Client: How does an antibody grip a helical surface where acidic side chains, which favor water, sit among leucines and an arginine? The target is a GNAT family N-acetyltransferase from Eubacteriales.

Target sequence: MKIKKLTKKHTDDALTLCLDVFLQFEAPDYTEEGVEEFRNTLGNADFVKNLRLYGAFENDELAGVLATRDTNHISLFFVKAEYQRRGIGKRLFLHMLKDCDCKEFTVNSSPYAVEIYRHLGFNETDTEQTTNGIRYTPMKYSQ

Starting antibody Fv: VH: EVQLQESGPSLVKPSQTLSLTCSVTGDSITAVRWSWIRKFPGNKLEYMGYISSSGSTKYHPSLKSRISITRDTSKNQYYLQLNSVTTEDTATYYCARGYLDYWGQGTSVTVSS VL: DIVLTQSPATLSVTPGDSVSLSCRASQSVRFFFHWYQQKSHESPRLLIKYAKKLHSGIPSRFSGSGSGTDFTLSINSVETEDFGMYFCQQDKQKQVTFGGGTKLEIK

This is the structural model for those sequences.
Amino acid sequence: MKIKKLTKKHTDDALTLCLDVFLQFEAPDYTEEGVEEFRNTLGNADFVKNLRLYGAFENDELAGVLATRDTNHISLFFVKAEYQRRGIGKRLFLHMLKDCDCKEFTVNSSPYAVEIYRHLGFNETDTEQTTNGIRYTPMKYSQ
Amino acid sequence: EVQLQESGPSLVKPSQTLSLTCSVTGDSITAVRWSWIRKFPGNKLEYMGYISSSGSTKYHPSLKSRISITRDTSKNQYYLQLNSVTTEDTATYYCARGYLDYWGQGTSVTVSS
Amino acid sequence: DIVLTQSPATLSVTPGDSVSLSCRASQSVRFFFHWYQQKSHESPRLLIKYAKKLHSGIPSRFSGSGSGTDFTLSINSVETEDFGMYFCQQDKQKQVTFGGGTKLEIK
């Protein structure tokens, strides 16, 4: 398994992975408005151009994606179903930590992912909020 | 398994209102969005609009003044109403689920005097 | 509106041939792009979603490629049941549009 910073040629494959995993695992708990907002965000050129993307590859197949914006804010963090529970998410996160010279990192966690982020060392900074049909809990990691 | 079936008249006179019903089994019409699409002679497909899970609607701009999509959740049905039809509205009309993963069989409608 | 242009309009082949159908978008649709099949007297059937993902229940001889403006549907070893119309569709914008179709017919 190899982890690397992705280039423009990988961007749409990475975002397709994120959408597919979101639709499979997170969308059932969201309103149609929230699902549409997520789709629109991935289609937004300004959002996409400001992402720093990391990909995990297994046998040359993209298996997981982590993306940040504004240097230290995690915007996307998804692992394909068939590759879950193999530590790929943790390895992506640790790779991003080494690549970024940042003291703190933030995320707006889905309800499902709050415990996953806690396990990685994130702590909640506010209670769960809802915006445009998206439920999220702001969290922070400090090194 | 999700199934969709269109029903309604096969012949409508110009200036009248076309009214179609889509009957849905195997899923609730409040779970996802539901769409109407039509196929003209010559195989041109046109997306007409949808009714969302919340009951809000979105229509093709060229149809906005004369289209209405409604539903009856107790019957698990949704409806197309197209006012002031012309011969150019002659088409096969399809209902479809969500992001168009299930389609009805289609119903042929001719607008003629 | 985003115009989808399919080519060729008609493709005549013998069962067992491998073929590619093309769809070009007038502006980028990224990966919000899908392929449908419609056989005679049947409703459209979703084949490929998001440019490359095979829909559940679709035979693996179908595949999709492309991103942005140029997309291809490939059929490896055409079978007799594959003859019919093929449509591309985009939903990047709320204004959903379809291509004009490619007719796949027996030679």

Consultant: It has to cover the greasy parts while giving partners to the charges it buries. All structures and binding changes here are computed, not measured. Numbering is sequential along each chain, and antibody residues are labelled heavy or light.

Client: The first step is light Phe31Leu + Gln95Pro. Phe31 rests against target Asp12, Leu15 and Thr16, while Gln95 has no lasting contact. Is affinity likely to rise or fall?

Consultant: It likely falls, so the start remains the running best. Leucine keeps target Leu15 and Thr16 but misses Asp12, and proline stays uninvolved. Despite new contacts elsewhere, light Arg30 and Ser67 lose hydrogen bonds. Leucine may underfill the patch, though the pair can't be separated.

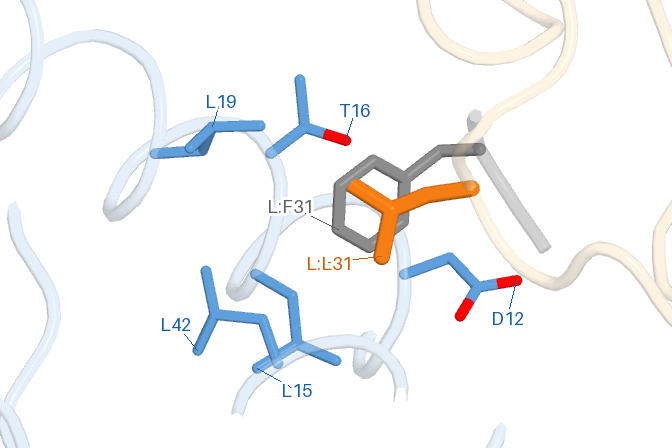
Light Phe31Leu near target Asp12, Leu15 and Thr16, with the old side chain gray, the new one orange and the target's residues blue. In every panel, a dashed line is a polar contact in that particular model; the text counts only contacts that most of the models share.

Client: Take heavy Arg33Ser + light Tyr50Phe. Arg33 forms salt bridges with target Glu32 and Glu36; Tyr50 lies against target Leu19 and Leu23 and hydrogen-bonds to Arg39. Does this gain or lose against the running best?

Consultant: It loses predicted affinity and is dropped. Serine offers only a hydrogen bond to target Glu32. Phenylalanine keeps the leucines and adds Thr16, but has no hydroxyl for Arg39. Either polar loss could be responsible.

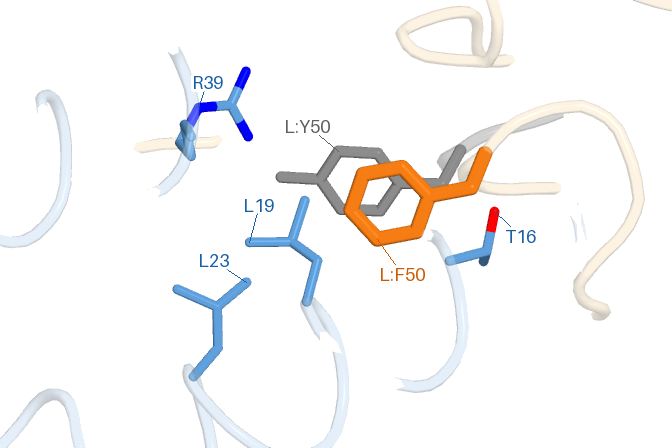
Light Tyr50Phe with target Thr16, Leu19, Leu23 and Arg39.

Client: Heavy Ser53 hydrogen-bonds to target Glu32, and light Phe31 covers target Asp12, Leu15 and Thr16. Could heavy Ser53Gly + light Phe31Tyr weaken the interaction?

Consultant: Yes, the prediction is far worse, so neither stays. No reliable structure emerges. Glycine removes a hydroxyl and tyrosine may crowd one into a snug patch, but that is conjecture.

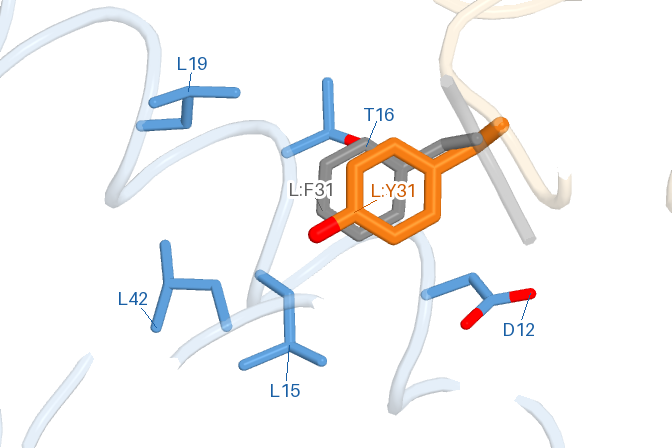
Light Phe31Tyr with target Asp12, Leu15, Thr16, Leu19 and Leu42.

Client: Heavy Ser52 only grazes target Glu32. Is heavy Ser52Asn neutral?

Consultant: Yes, it looks neutral in the model, and serine stays. Asparagine brushes target Glu32 and Glu33, apparently too lightly to matter.

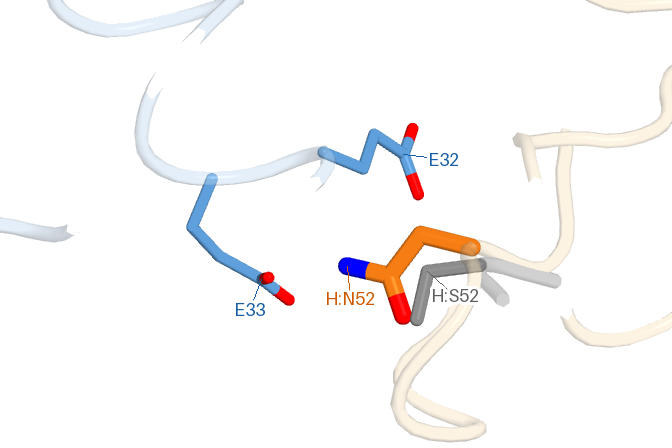
Heavy Ser52Asn beside target Glu32 and Glu33.

Client: Does light Lys92Phe + Gln95Pro improve or worsen binding? Lys92 hardly reaches target Gly43, and Gln95 holds nothing.

Consultant: It improves predicted binding and becomes the running best. Phenylalanine settles onto target Gly43, proline makes no stable contact, and light Ser67 loses its bond to target Asp12. Glycine leaves the helix backbone exposed, which plausibly suits a flat ring, although proline could contribute by shaping the loop.

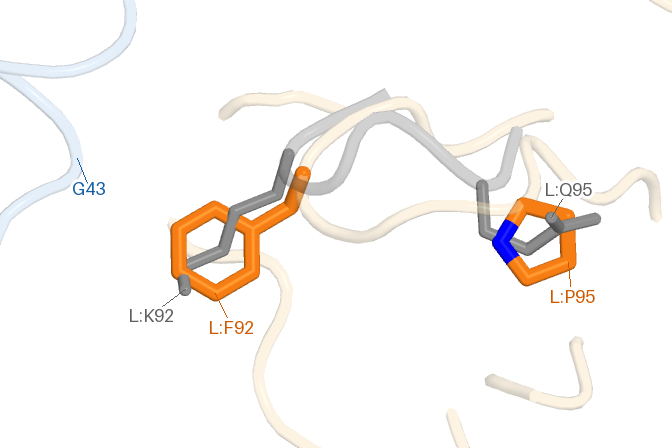
Light Lys92Phe + Gln95Pro with target Gly43.

Client: Assess heavy Asp101Glu + light Lys53Leu. Asp101 has no regular target partner, while Lys53 forms a salt bridge with target Asp20.

Consultant: The pair likely gains affinity, and both are carried forward. Leucine lies against target Thr16 and Asp20, while the glutamate stays out of contact. Light Lys52 also reaches target Thr16, light Ser67 regains Asp12, and light Asp91 adds a backbone hydrogen bond with Arg39. Close packing may be worth more than an exposed salt bridge, but neither mutation is isolated.

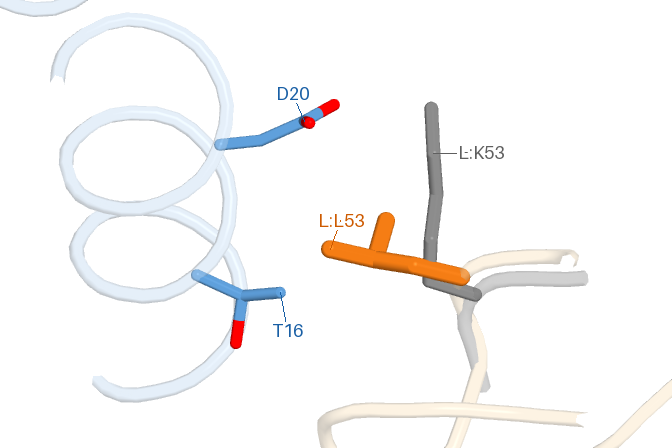
Light Lys53Leu with target Thr16 and Asp20.

Client: Does light Phe31Tyr + Leu53Arg gain or lose? Phe31 sits on target Asp12, Leu15 and Thr16, and Leu53 on target Thr16 and Asp20.

Consultant: It loses heavily in the prediction and is discarded. There is no trustworthy arrangement to inspect. Both large setbacks with light Tyr31 involve a second mutation, so tyrosine is only a suspect.

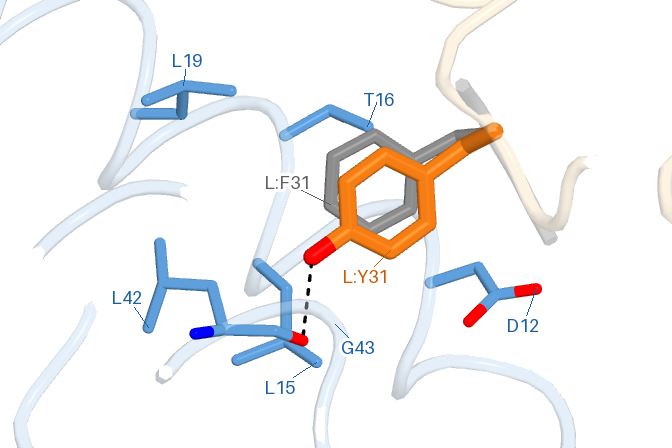
Light Phe31Tyr amid target Asp12, Leu15, Thr16, Leu19, Leu42 and Gly43.

Client: Light Lys52 pairs with target Asp13 and leans on Thr16. Could light Lys52Val weaken binding?

Consultant: Yes, it likely does, so lysine stays. Valine loses the salt bridge and only skims target Thr16. The lost charge may matter, or the branched side chain may sit poorly in this loop.

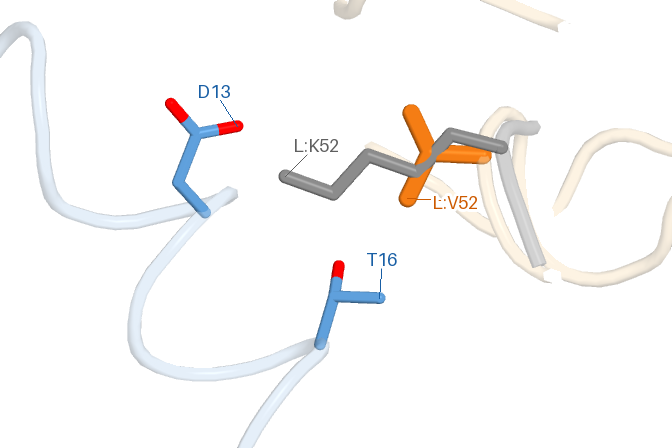
Light Lys52Val with target Asp13 and Thr16.

Client: Is heavy Arg33Lys + light Phe31Arg neutral? Arg33 bridges target Glu32 and Glu36, and Phe31 covers target Asp12, Leu15 and Thr16.

Consultant: No, it is predicted to be very detrimental and is set aside. The complex is too uncertain to assign contacts. Lysine might not span both glutamates, and arginine might put charge against target Leu15.

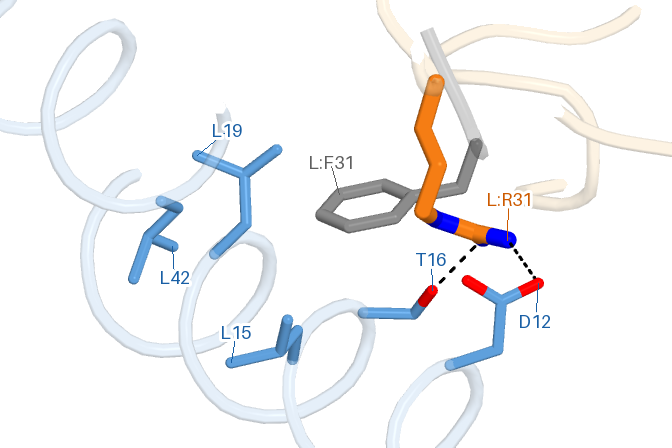
Light Phe31Arg with target Asp12, Leu15, Thr16, Leu19 and Leu42.

Client: Heavy Tyr99 hydrogen-bonds to target Glu36 and presses on Arg39; light Phe32 lies over target Arg39 and Gly43. Does heavy Tyr99Phe + light Phe32Leu improve or worsen things?

Consultant: It sharply worsens modelled binding, and the running best stands. No dependable docking results. One mutation removes a hydroxyl and the other a ring beside target Arg39, and either could be costly.

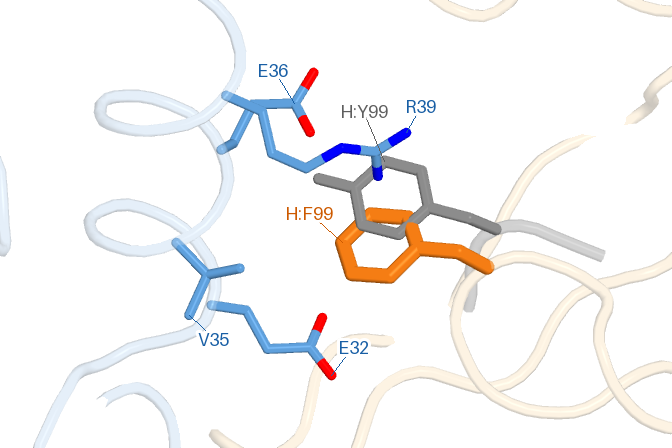
Heavy Tyr99Phe with target Glu32, Val35, Glu36 and Arg39.

Client: Assess heavy Tyr99Gln + light Arg30Asn. Tyr99 holds target Glu36 and Arg39, while Arg30 forms a salt bridge with target Asp12 and bonds to the backbone of Leu42.

Consultant: It likely loses a great deal of affinity and isn't kept. Glutamine finds no stable partner, and asparagine just brushes target Asp12 and Gly43. Light Phe31 slips off target Asp12 and Thr16, though light Tyr50 gains packing on Arg39. The shorter amides seem unable to reach the old partners.

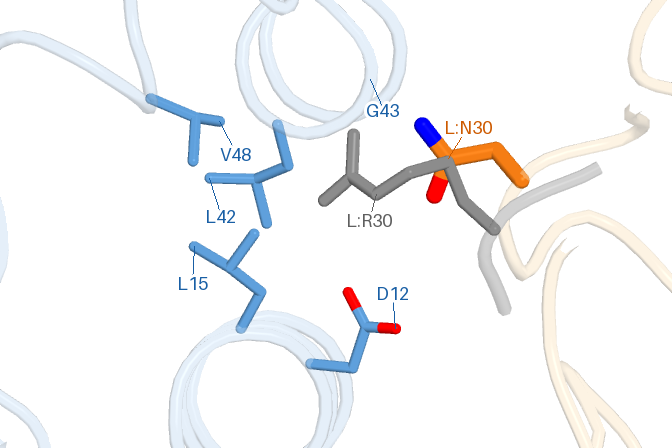
Light Arg30Asn with target Asp12, Leu15, Leu42, Gly43 and Val48.

Client: Light Tyr50 touches target Leu19 and hydrogen-bonds to Arg39. Does light Tyr50Glu gain or lose against the running best?

Consultant: It loses much of its predicted affinity, so tyrosine stays. Glutamate keeps target Leu19 and forms a salt bridge with Arg39. Light Phe31 gains target Leu42, while light Asp91 loses its backbone bond with Arg39. Burying a carboxylate beside a leucine, on an already acidic surface, probably costs more than the bridge repays.

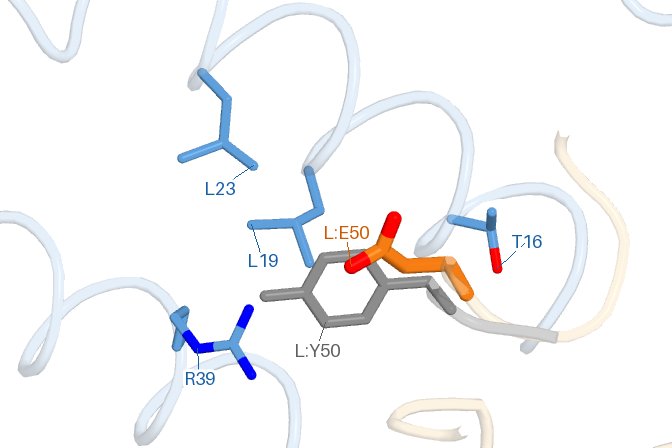
Light Tyr50Glu with target Thr16, Leu19, Leu23 and Arg39.

Client: Heavy Ala31 scarcely meets target Glu32. Could heavy Ala31Arg weaken the interaction?

Consultant: Unlikely; it should strengthen it, and this becomes the running best. Arginine also only grazes target Glu32, while light Phe31 gains target Leu42. Its direct contacts don't explain the gain, but longer-range attraction to the glutamates might.

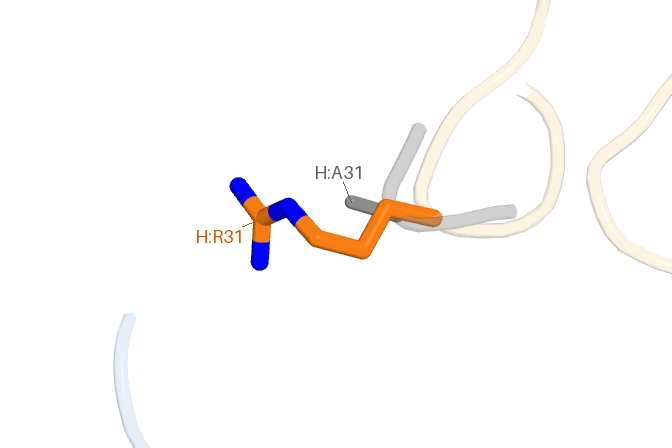
Heavy Ala31Arg, with no target residue close enough to draw.

Client: Is light Asp91Gln + Phe92Leu neutral? Asp91 forms a salt bridge with target Arg39, and Phe92 rests on target Gly43.

Consultant: No, it is predicted to be detrimental and is dropped. Glutamine keeps only a hydrogen bond to target Arg39, and leucine hardly reaches Gly43. Losing the charge pair is a plausible cause, though looser packing may contribute.

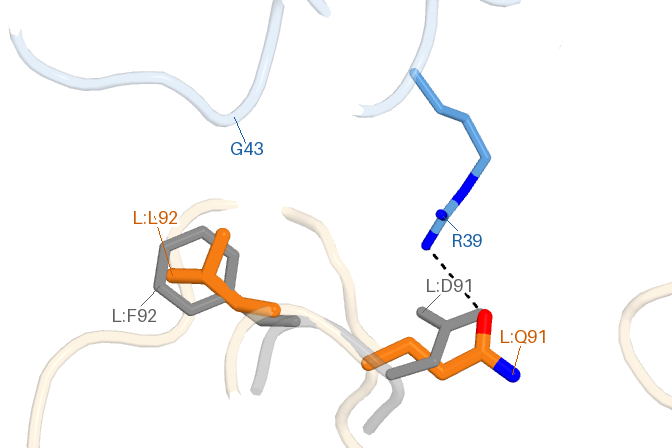
Light Asp91Gln + Phe92Leu with target Arg39 and Gly43.

Client: Light Phe33 makes no consistent target contact. Does light Phe33Leu improve or worsen binding?

Consultant: Neither, by the prediction, so phenylalanine stays. Leucine is equally uninvolved, and neighboring light Phe32 loses its contact with target Leu42 at no evident cost.

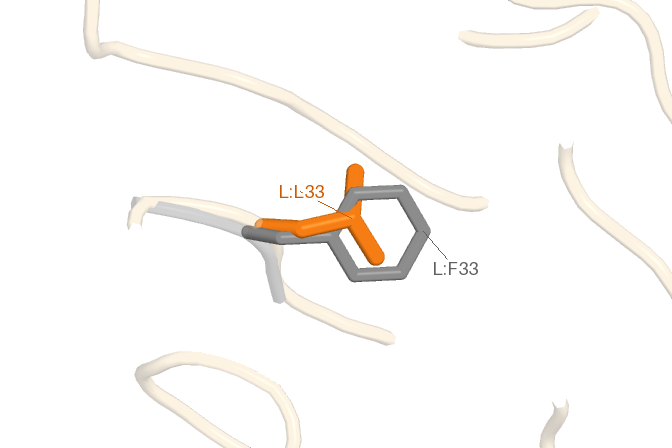
Light Phe33Leu, with no target residue near enough to show.

Client: Assess light Lys52Ser + Phe92Leu. Lys52 engages target Asp13 and Thr16, and Phe92 covers target Gly43.

Consultant: Affinity probably holds, and the running best is unchanged. Serine only skims target Thr16, while leucine does pack against Gly43 here. The Asp13 bridge thus looks dispensable, so valine's setback may reflect its shape or greasiness. Leucine's tolerance also casts suspicion on light Asp91Gln in the earlier pair.

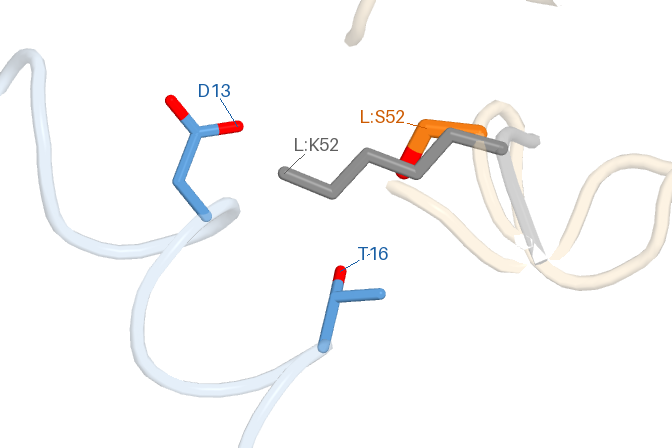
Light Lys52Ser with target Asp13 and Thr16.

Client: Heavy Arg31 makes only glancing contact with target Glu32. Does heavy Arg31Asn gain or lose?

Consultant: It loses predicted affinity, so arginine stays. Asparagine's contact is just as faint. With alanine and asparagine both trailing arginine, positive charge is the likeliest explanation.

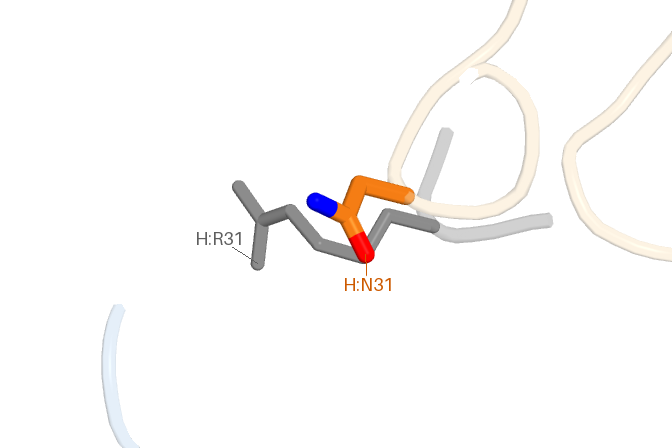
Heavy Arg31Asn, with no target residue within drawing distance.

Client: Which design is best overall?

Consultant: The one carrying heavy Ala31Arg + Asp101Glu and light Lys53Leu + Lys92Phe + Gln95Pro. It is predicted to bind far better than the start, with a confidently modelled interface.

Final sequence: VH: EVQLQESGPSLVKPSQTLSLTCSVTGDSITRVRWSWIRKFPGNKLEYMGYISSSGSTKYHPSLKSRISITRDTSKNQYYLQLNSVTTEDTATYYCARGYLEYWGQGTSVTVSS VL: DIVLTQSPATLSVTPGDSVSLSCRASQSVRFFFHWYQQKSHESPRLLIKYAKLLHSGIPSRFSGSGSGTDFTLSINSVETEDFGMYFCQQDFQKPVTFGGGTKLEIK

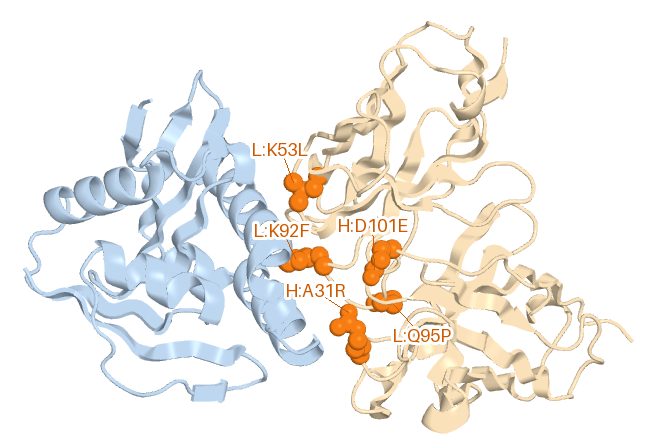
The whole final complex, with the target pale blue, the binder pale orange and side chains that differ from the start as orange spheres.

Client: What does this target want from a binder?

Consultant: The predictions favor surrounding target Arg39 with light Asp91's charge and the rings of light Tyr50, light Phe32 and heavy Tyr99, with both tyrosine hydroxyls kept for hydrogen bonds. They favor arginines facing the acids: light Arg30 at target Asp12, heavy Arg33 at target Glu32 and Glu36, and heavy Arg31 nearby. Heavy Ser53 adds hydrogen bonds to target Glu32.

Nonpolar side chains suit the rest: light Phe31 over target Leu15 and Thr16, light Leu53 on target Thr16 and Asp20, and phenylalanine or perhaps leucine at light 92 over target Gly43.

They disfavor glutamate at light 50, valine at light 52, asparagine at heavy 31 and, on evidence from paired mutations only, replacing light Phe31 or heavy Tyr99. Above all, a salt bridge alone doesn't ensure better predicted binding; the side chain must also suit its surroundings.